The target is a PadR family transcriptional regulator from Haloarculaceae.

Target sequence: MAKEDRQQQVLQFLAEYDLALPPRAIYRNLRLHYNITFGYSSVDNYLDEFVEEGLCDRVDPEKLEERELVSLPSGRTHRAYYIITEKGRDKLSD

Starting nanobody, numbered sequentially along the chain, as is the target: QVQLQQSGGGLVQAGGSLRLSCAASGRISDSYAFGWFRQAPGKEREFVGGIRLRNGLLTYADSVRGRFTISRDDAKATVYLQMNSLKPEDTAVYYCATGRVNGSDYDESDYDIWGQGTQVTVSS

All structures and binding effects here are computed estimates that only experiments could confirm.

## Candidate 1: position 100

The replacement p.Arg100His changes a binder CDR3 residue that forms salt bridges with Glu86 and Asp90 on a target helix. The prediction is enhanced binding. His100 packs against target Glu86 and hydrogen-bonds to Asp90, and the pose shifts, bringing binder Leu57 against target Asp57. A compact polar ring may fit here better than a long charged chain. This candidate becomes the parent sequence.

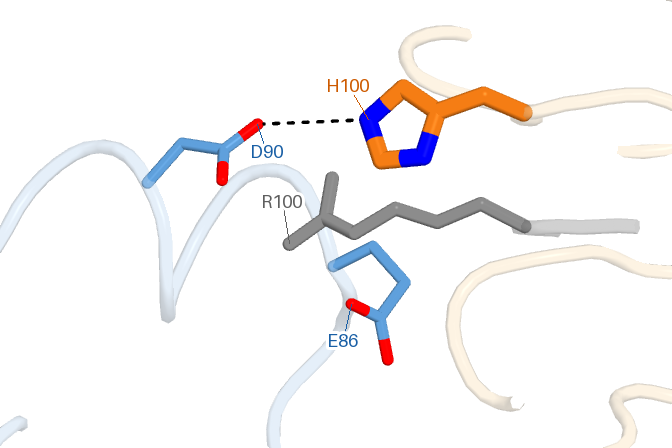
Binder p.Arg100His beside target Glu86 and Asp90, with the old side chain gray, the new one orange and target residues blue. Dashes in these pictures mark polar contacts in a single prediction; the description keeps to bonds found in a majority of the models.

## Candidate 2: position 102

Binder Asn102, in CDR3, rests against target Lys87 and is changed by p.Asn102Arg. Against the parent sequence, this likely wins on binding. Arg102 keeps that contact and adds packing and a salt bridge with target Asp90. Its reach and charge may help, although the pose also shifts. The replacement is carried forward.

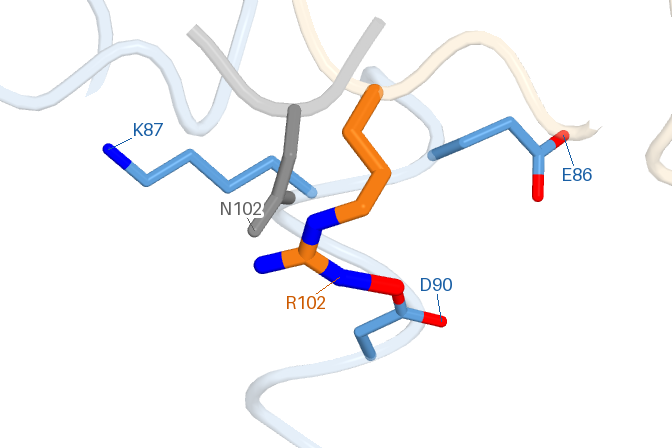
Binder p.Asn102Arg with target Glu86, Lys87 and Asp90.

## Candidate 3: position 101

The replacement p.Val101Ile enlarges a binder CDR3 residue that only grazes target Glu86. If it goes ahead, the parent sequence is expected to remain much the better binder. No reliable pose emerges, and the contacts do not explain why one extra carbon costs so much. Val101 stays.

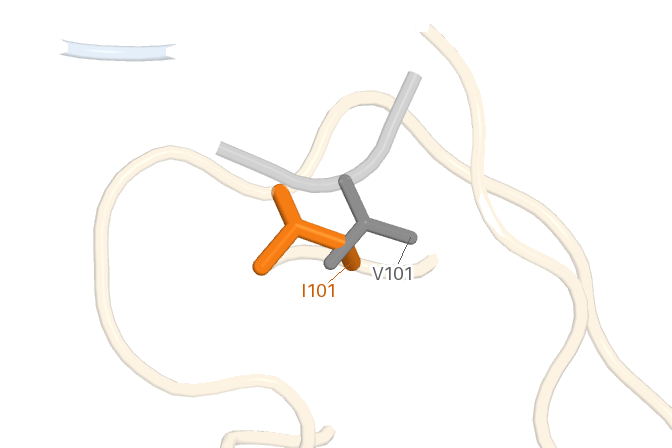
Binder p.Val101Ile, with no target residue close enough to be drawn.

## Candidate 4: position 56

In binder CDR2, p.Gly56Arg adds a long side chain where glycine makes only glancing contact with target Arg67. The result is a worse predicted binder. Arg56 merely brushes target Leu69. The pose shifts: binder Asn55 gains packing on target Leu69 and Ile83, while binder Arg52 leaves Leu69 and binder Arg54 leaves target Asp18. The exchange apparently does not pay on its own, and the parent sequence stands.

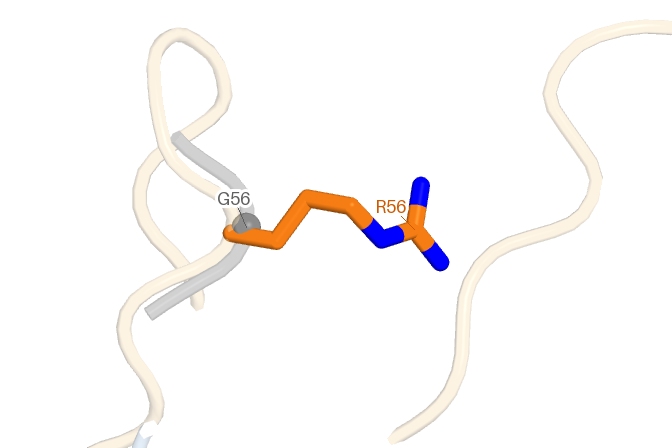
Binder p.Gly56Arg, with the old binder laid onto the new pose and no target residue close enough to be drawn.

## Candidate 5: positions 104 and 110

The pair p.Ser104Asn + p.Asp110Ser alters two binder CDR3 residues, neither in steady contact with the target. The prediction is greatly reduced binding. The complex has no dependable pose, and the loss cannot be assigned to either replacement alone. Neither is kept.

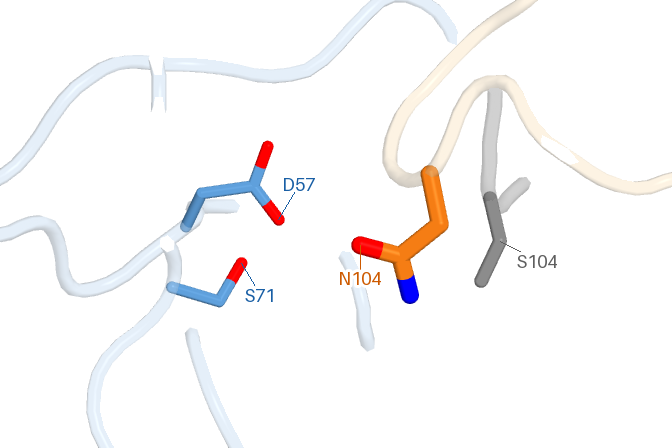
Binder p.Ser104Asn laid onto the earlier design's pose, with target Asp57 and Ser71.

## Candidate 6: position 58

Binder Leu58, in CDR2, pairs its backbone with that of target Arg67 and Leu69, and is changed by p.Leu58Tyr. Against the parent sequence, this likely ties on binding. Tyr58 preserves the hydrogen bonds and adds packing on target Arg67. In this pose the main chain seems to do the work, leaving little for the ring to add. Leu58 stays.

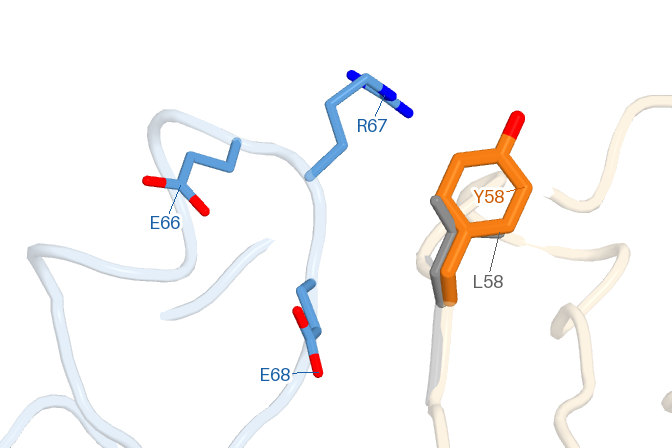
Binder p.Leu58Tyr with target Glu66, Arg67 and Glu68.

## Candidate 7: positions 56 and 104

The pair p.Gly56Arg + p.Ser104Asn combines a change at binder Gly56, which skims target Arg67, with one at binder Ser104, which has no lasting contact. With both in place, the parent sequence is predicted to be outperformed.

Asn104 hydrogen-bonds to the backbone of target Val51 and Cys56 and packs on Gly54, where a helix leads through a loop into a strand. Its amide can both donate and accept hydrogen bonds, which suits exposed main chain. Arg56 again only brushes target Leu69, and binder Asn55 again moves onto Leu69 and Ile83.

Since p.Gly56Arg alone is unfavorable, Asn104 supplies the gain in this background. Candidate 5 may therefore have suffered from losing Asp110, from lacking Arg56, or both. The pair is carried forward into the new parent sequence.

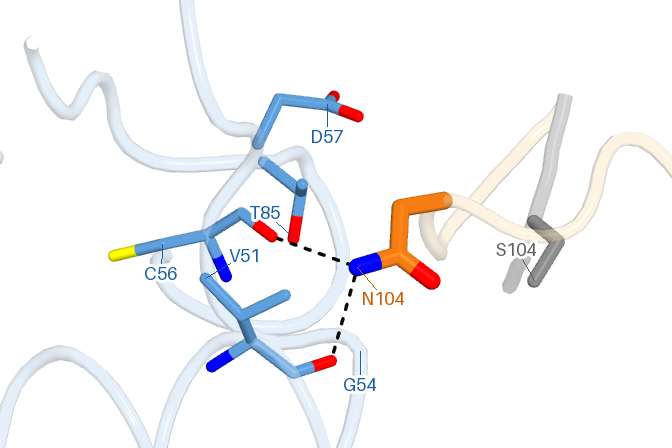
Binder p.Ser104Asn with target Val51, Gly54, Cys56, Asp57 and Thr85, the old binder laid onto the new pose.

## Candidate 8: position 102

Binder Arg102 now hydrogen-bonds through its backbone to target Thr85, Glu86 and Lys87, packs on Lys87 and forms a salt bridge with Asp90. The replacement p.Arg102Tyr gives a worse predicted binder. Tyr102 packs along the target helix and hydrogen-bonds to Asp90, but loses the salt bridge and the bond to Thr85. The bulky ring may seat the backbone less well. Arg102 stays.

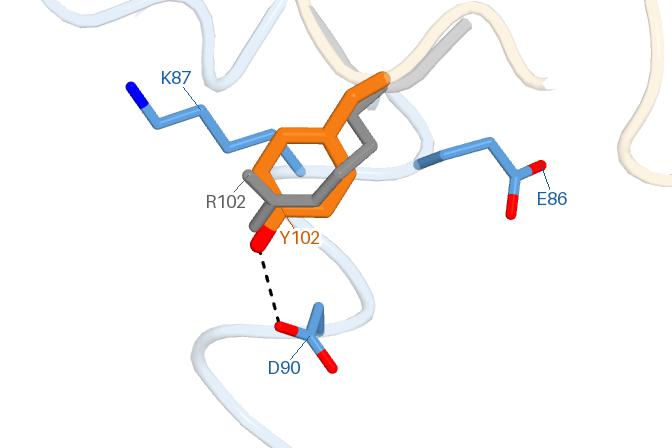
Binder p.Arg102Tyr with target Glu86, Lys87 and Asp90.

## Candidate 9: position 104

The replacement p.Asn104Val removes the binder amide that bonds to the backbone of target Val51 and Cys56, beside Gly54. The prediction is sharply reduced binding. Val104 instead lies against target Asp57 and Leu69, with a backbone hydrogen bond to Asp57. The pose shifts, and binder Arg52 loses its salt bridge with target Asp57. A nonpolar side chain cannot reproduce the amide's bonds, which probably hold the pose. Asn104 stays.

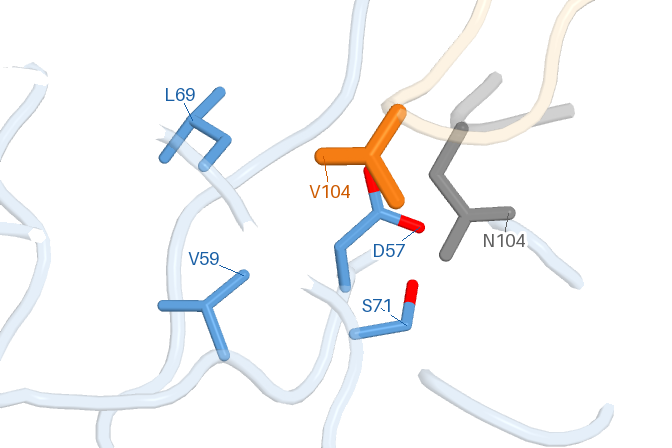
Binder p.Asn104Val with target Asp57, Val59, Leu69 and Ser71, the old binder laid onto the new pose.

## Candidate 10: position 58

Binder Leu58 now pairs with the backbone of target Leu69 and Ser71 and packs on Val70. Against the parent sequence, p.Leu58Trp likely loses heavily on binding. Trp58 packs on target Arg67, and its backbone pairing slips back to Arg67 and Leu69. Tyrosine was tolerated in that earlier alignment, so a large ring may favor it over the present one. Leu58 stays.

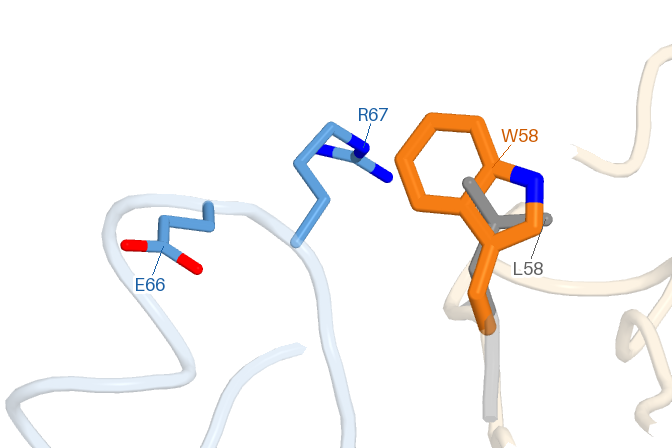
Binder p.Leu58Trp with target Glu66 and Arg67, the old binder laid onto the new pose.

## Candidate 11: positions 31 and 56

The pair p.Ser31Trp + p.Arg56Leu changes binder residues in CDR1 and CDR2 that lightly touch target Glu86 and Leu69, respectively. If it is adopted, the parent sequence is expected to be by far the better binder. No trustworthy pose is found. Both replacements put hydrophobic groups at marginal contacts, but their effects cannot be separated, and neither is kept.

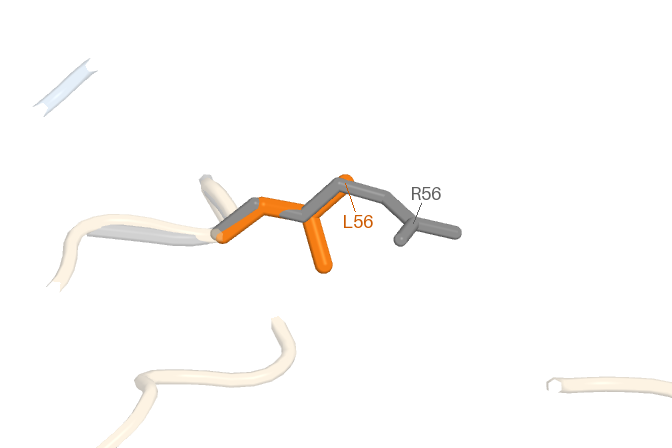
Binder p.Arg56Leu laid onto the earlier design's pose, with no target residue close enough to be drawn.

## Candidate 12: positions 104 and 106

In binder CDR3, Asn104 bonds to the backbone of target Val51 and Cys56, and Tyr106 hydrogen-bonds to target Asp57. The pair p.Asn104Lys + p.Tyr106Asn gives a far worse predicted binder. Neither new residue holds a steady contact, and binder Arg102 loses its bond to target Thr85. Lysine may be too long and asparagine too short, though their shares of the loss are unknown. The parent sequence stands.

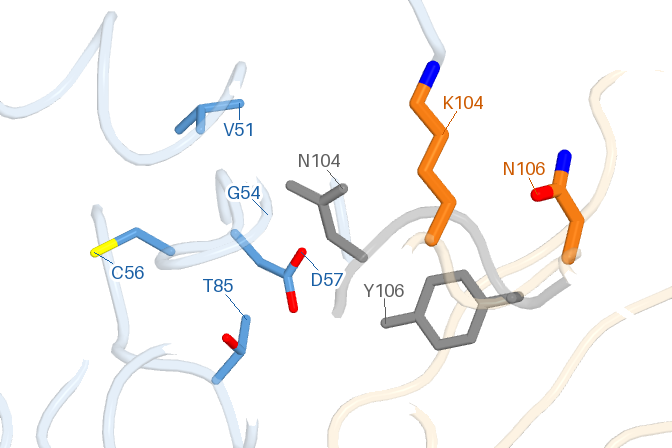
Binder p.Asn104Lys + p.Tyr106Asn with target Val51, Gly54, Cys56, Asp57 and Thr85.

## Candidate 13: position 104

The replacement p.Asn104Leu puts a hydrocarbon of similar size in place of the binder amide that contacts target Val51, Gly54 and Cys56. Binding is predicted to fall steeply. Like valine, Leu104 settles against target Asp57 and Leu69, and the salt bridge from binder Arg52 to target Asp57 disappears as the pose shifts. Size alone appears insufficient without hydrogen bonding, so Asn104 stays.

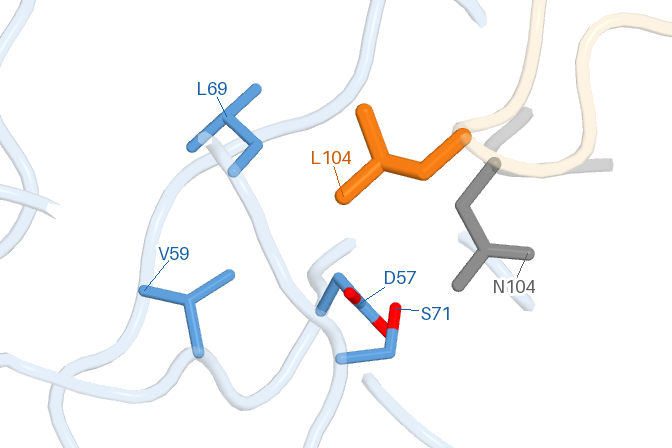
Binder p.Asn104Leu with target Asp57, Val59, Leu69 and Ser71, the old binder laid onto the new pose.

## Candidate 14: position 57

Binder Leu57, in CDR2, nestles against target Asp57, Leu69, Val70 and Ser71. Against the parent sequence, p.Leu57Trp likely loses by a wide margin on binding. Trp57 packs on target Leu64, Arg67, Leu69 and Ile83, and the shifted pose separates binder Leu58 from target Val70. The indole is probably too large for the space leucine fills. Leu57 stays.

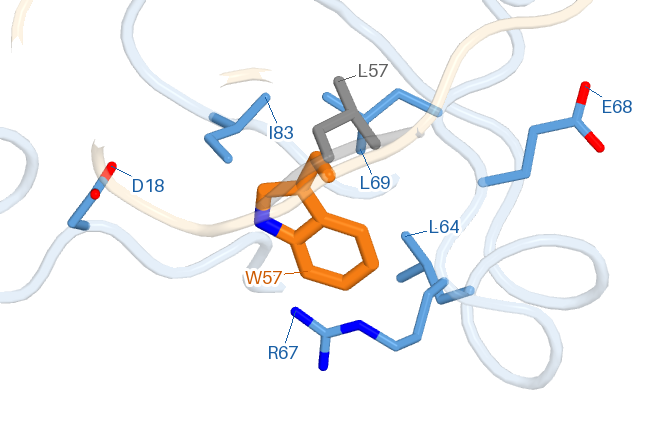
Binder p.Leu57Trp with target Asp18, Leu64, Arg67, Glu68, Leu69 and Ile83, the old binder laid onto the new pose.

## Candidate 15: position 102

The replacement p.Arg102Pro changes the binder residue whose backbone bonds to target Thr85, Glu86 and Lys87 and whose side chain pairs with Asp90. If it goes ahead, the parent sequence is expected to be roughly matched as a binder. Pro102 loses the salt bridge but retains the backbone contacts and packing on target Lys87. Together with the tyrosine result, this suggests that backbone placement matters more than charge in this pose. Arg102 is retained.

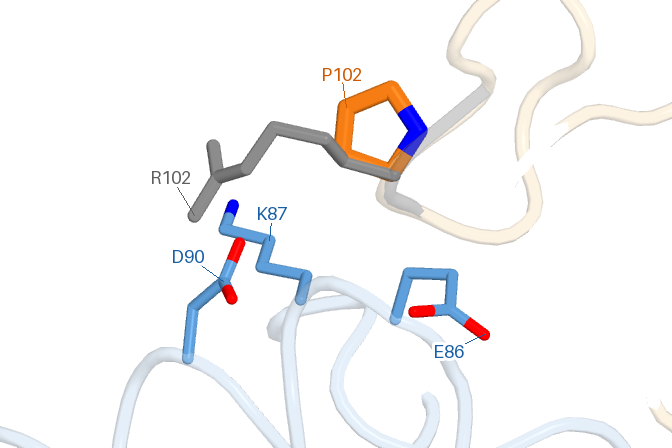
Binder p.Arg102Pro with target Glu86, Lys87 and Asp90.

## Candidate 16: position 106

Binder Tyr106 hydrogen-bonds to Asp57 on a target strand. The replacement p.Tyr106Leu gives a much worse predicted binder. Leu106 makes no stable contact, and binder Asn104 also loses its hold on target Val51, Gly54 and Cys56. Tyrosine probably both reaches the carboxylate and steadies CDR3 for Asn104, so it stays.

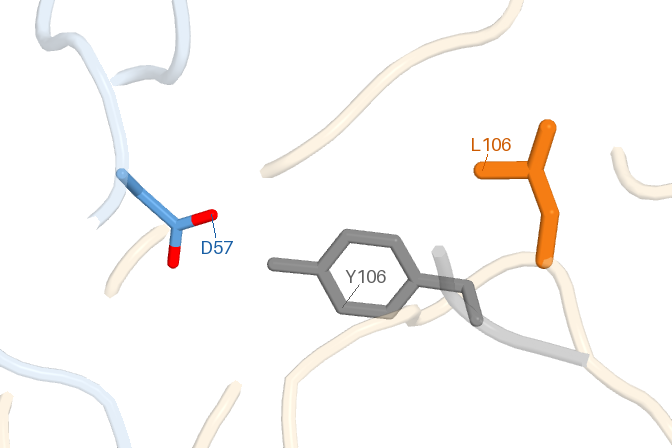
Binder p.Tyr106Leu with target Asp57.

## What this target favors

The best design is candidate 7, carrying p.Gly56Arg + p.Arg100His + p.Asn102Arg + p.Ser104Asn. It is predicted to bind far better than the starting nanobody, with a confidently modelled interface.

Final sequence: QVQLQQSGGGLVQAGGSLRLSCAASGRISDSYAFGWFRQAPGKEREFVGGIRLRNRLLTYADSVRGRFTISRDDAKATVYLQMNSLKPEDTAVYYCATGHVRGNDYDESDYDIWGQGTQVTVSS

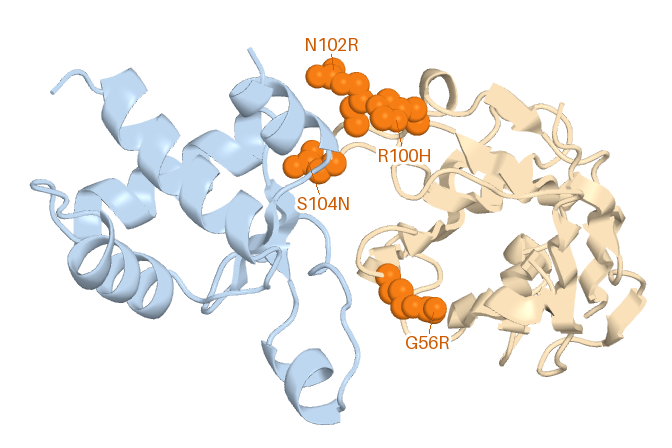
The final complex, with the target pale blue, the binder pale orange and side chains that differ from the start as orange spheres.

In binder CDR3, the predictions favor a short amide at 104 for the backbone of target Val51 and Cys56, and tyrosine at 106 for target Asp57. Position 102 needs to keep its backbone against target Thr85 to Lys87, as arginine and proline both do. Histidine is preferred to arginine at 100, although it is not a main contact in the final pose.

In binder CDR2, the predictions favor leucines at 57 and 58 along the target loop from Leu69 to Ser71. Binder Thr59, Tyr60, Asp62 and Arg65 extend this contact as far as target Ser74. Binder Arg52 and Arg54 form salt bridges with target Asp57 and Glu86, respectively, though these positions are not varied. Arg56 is favored only in company with Asn104.

The replacements to avoid, by these predictions, are tryptophan at binder 57 or 58, nonpolar residues at 104, leucine at 106, tyrosine at 102 and isoleucine at 101. Well-placed hydrogen bonds and closely fitting side chains appear to serve this target better than added bulk.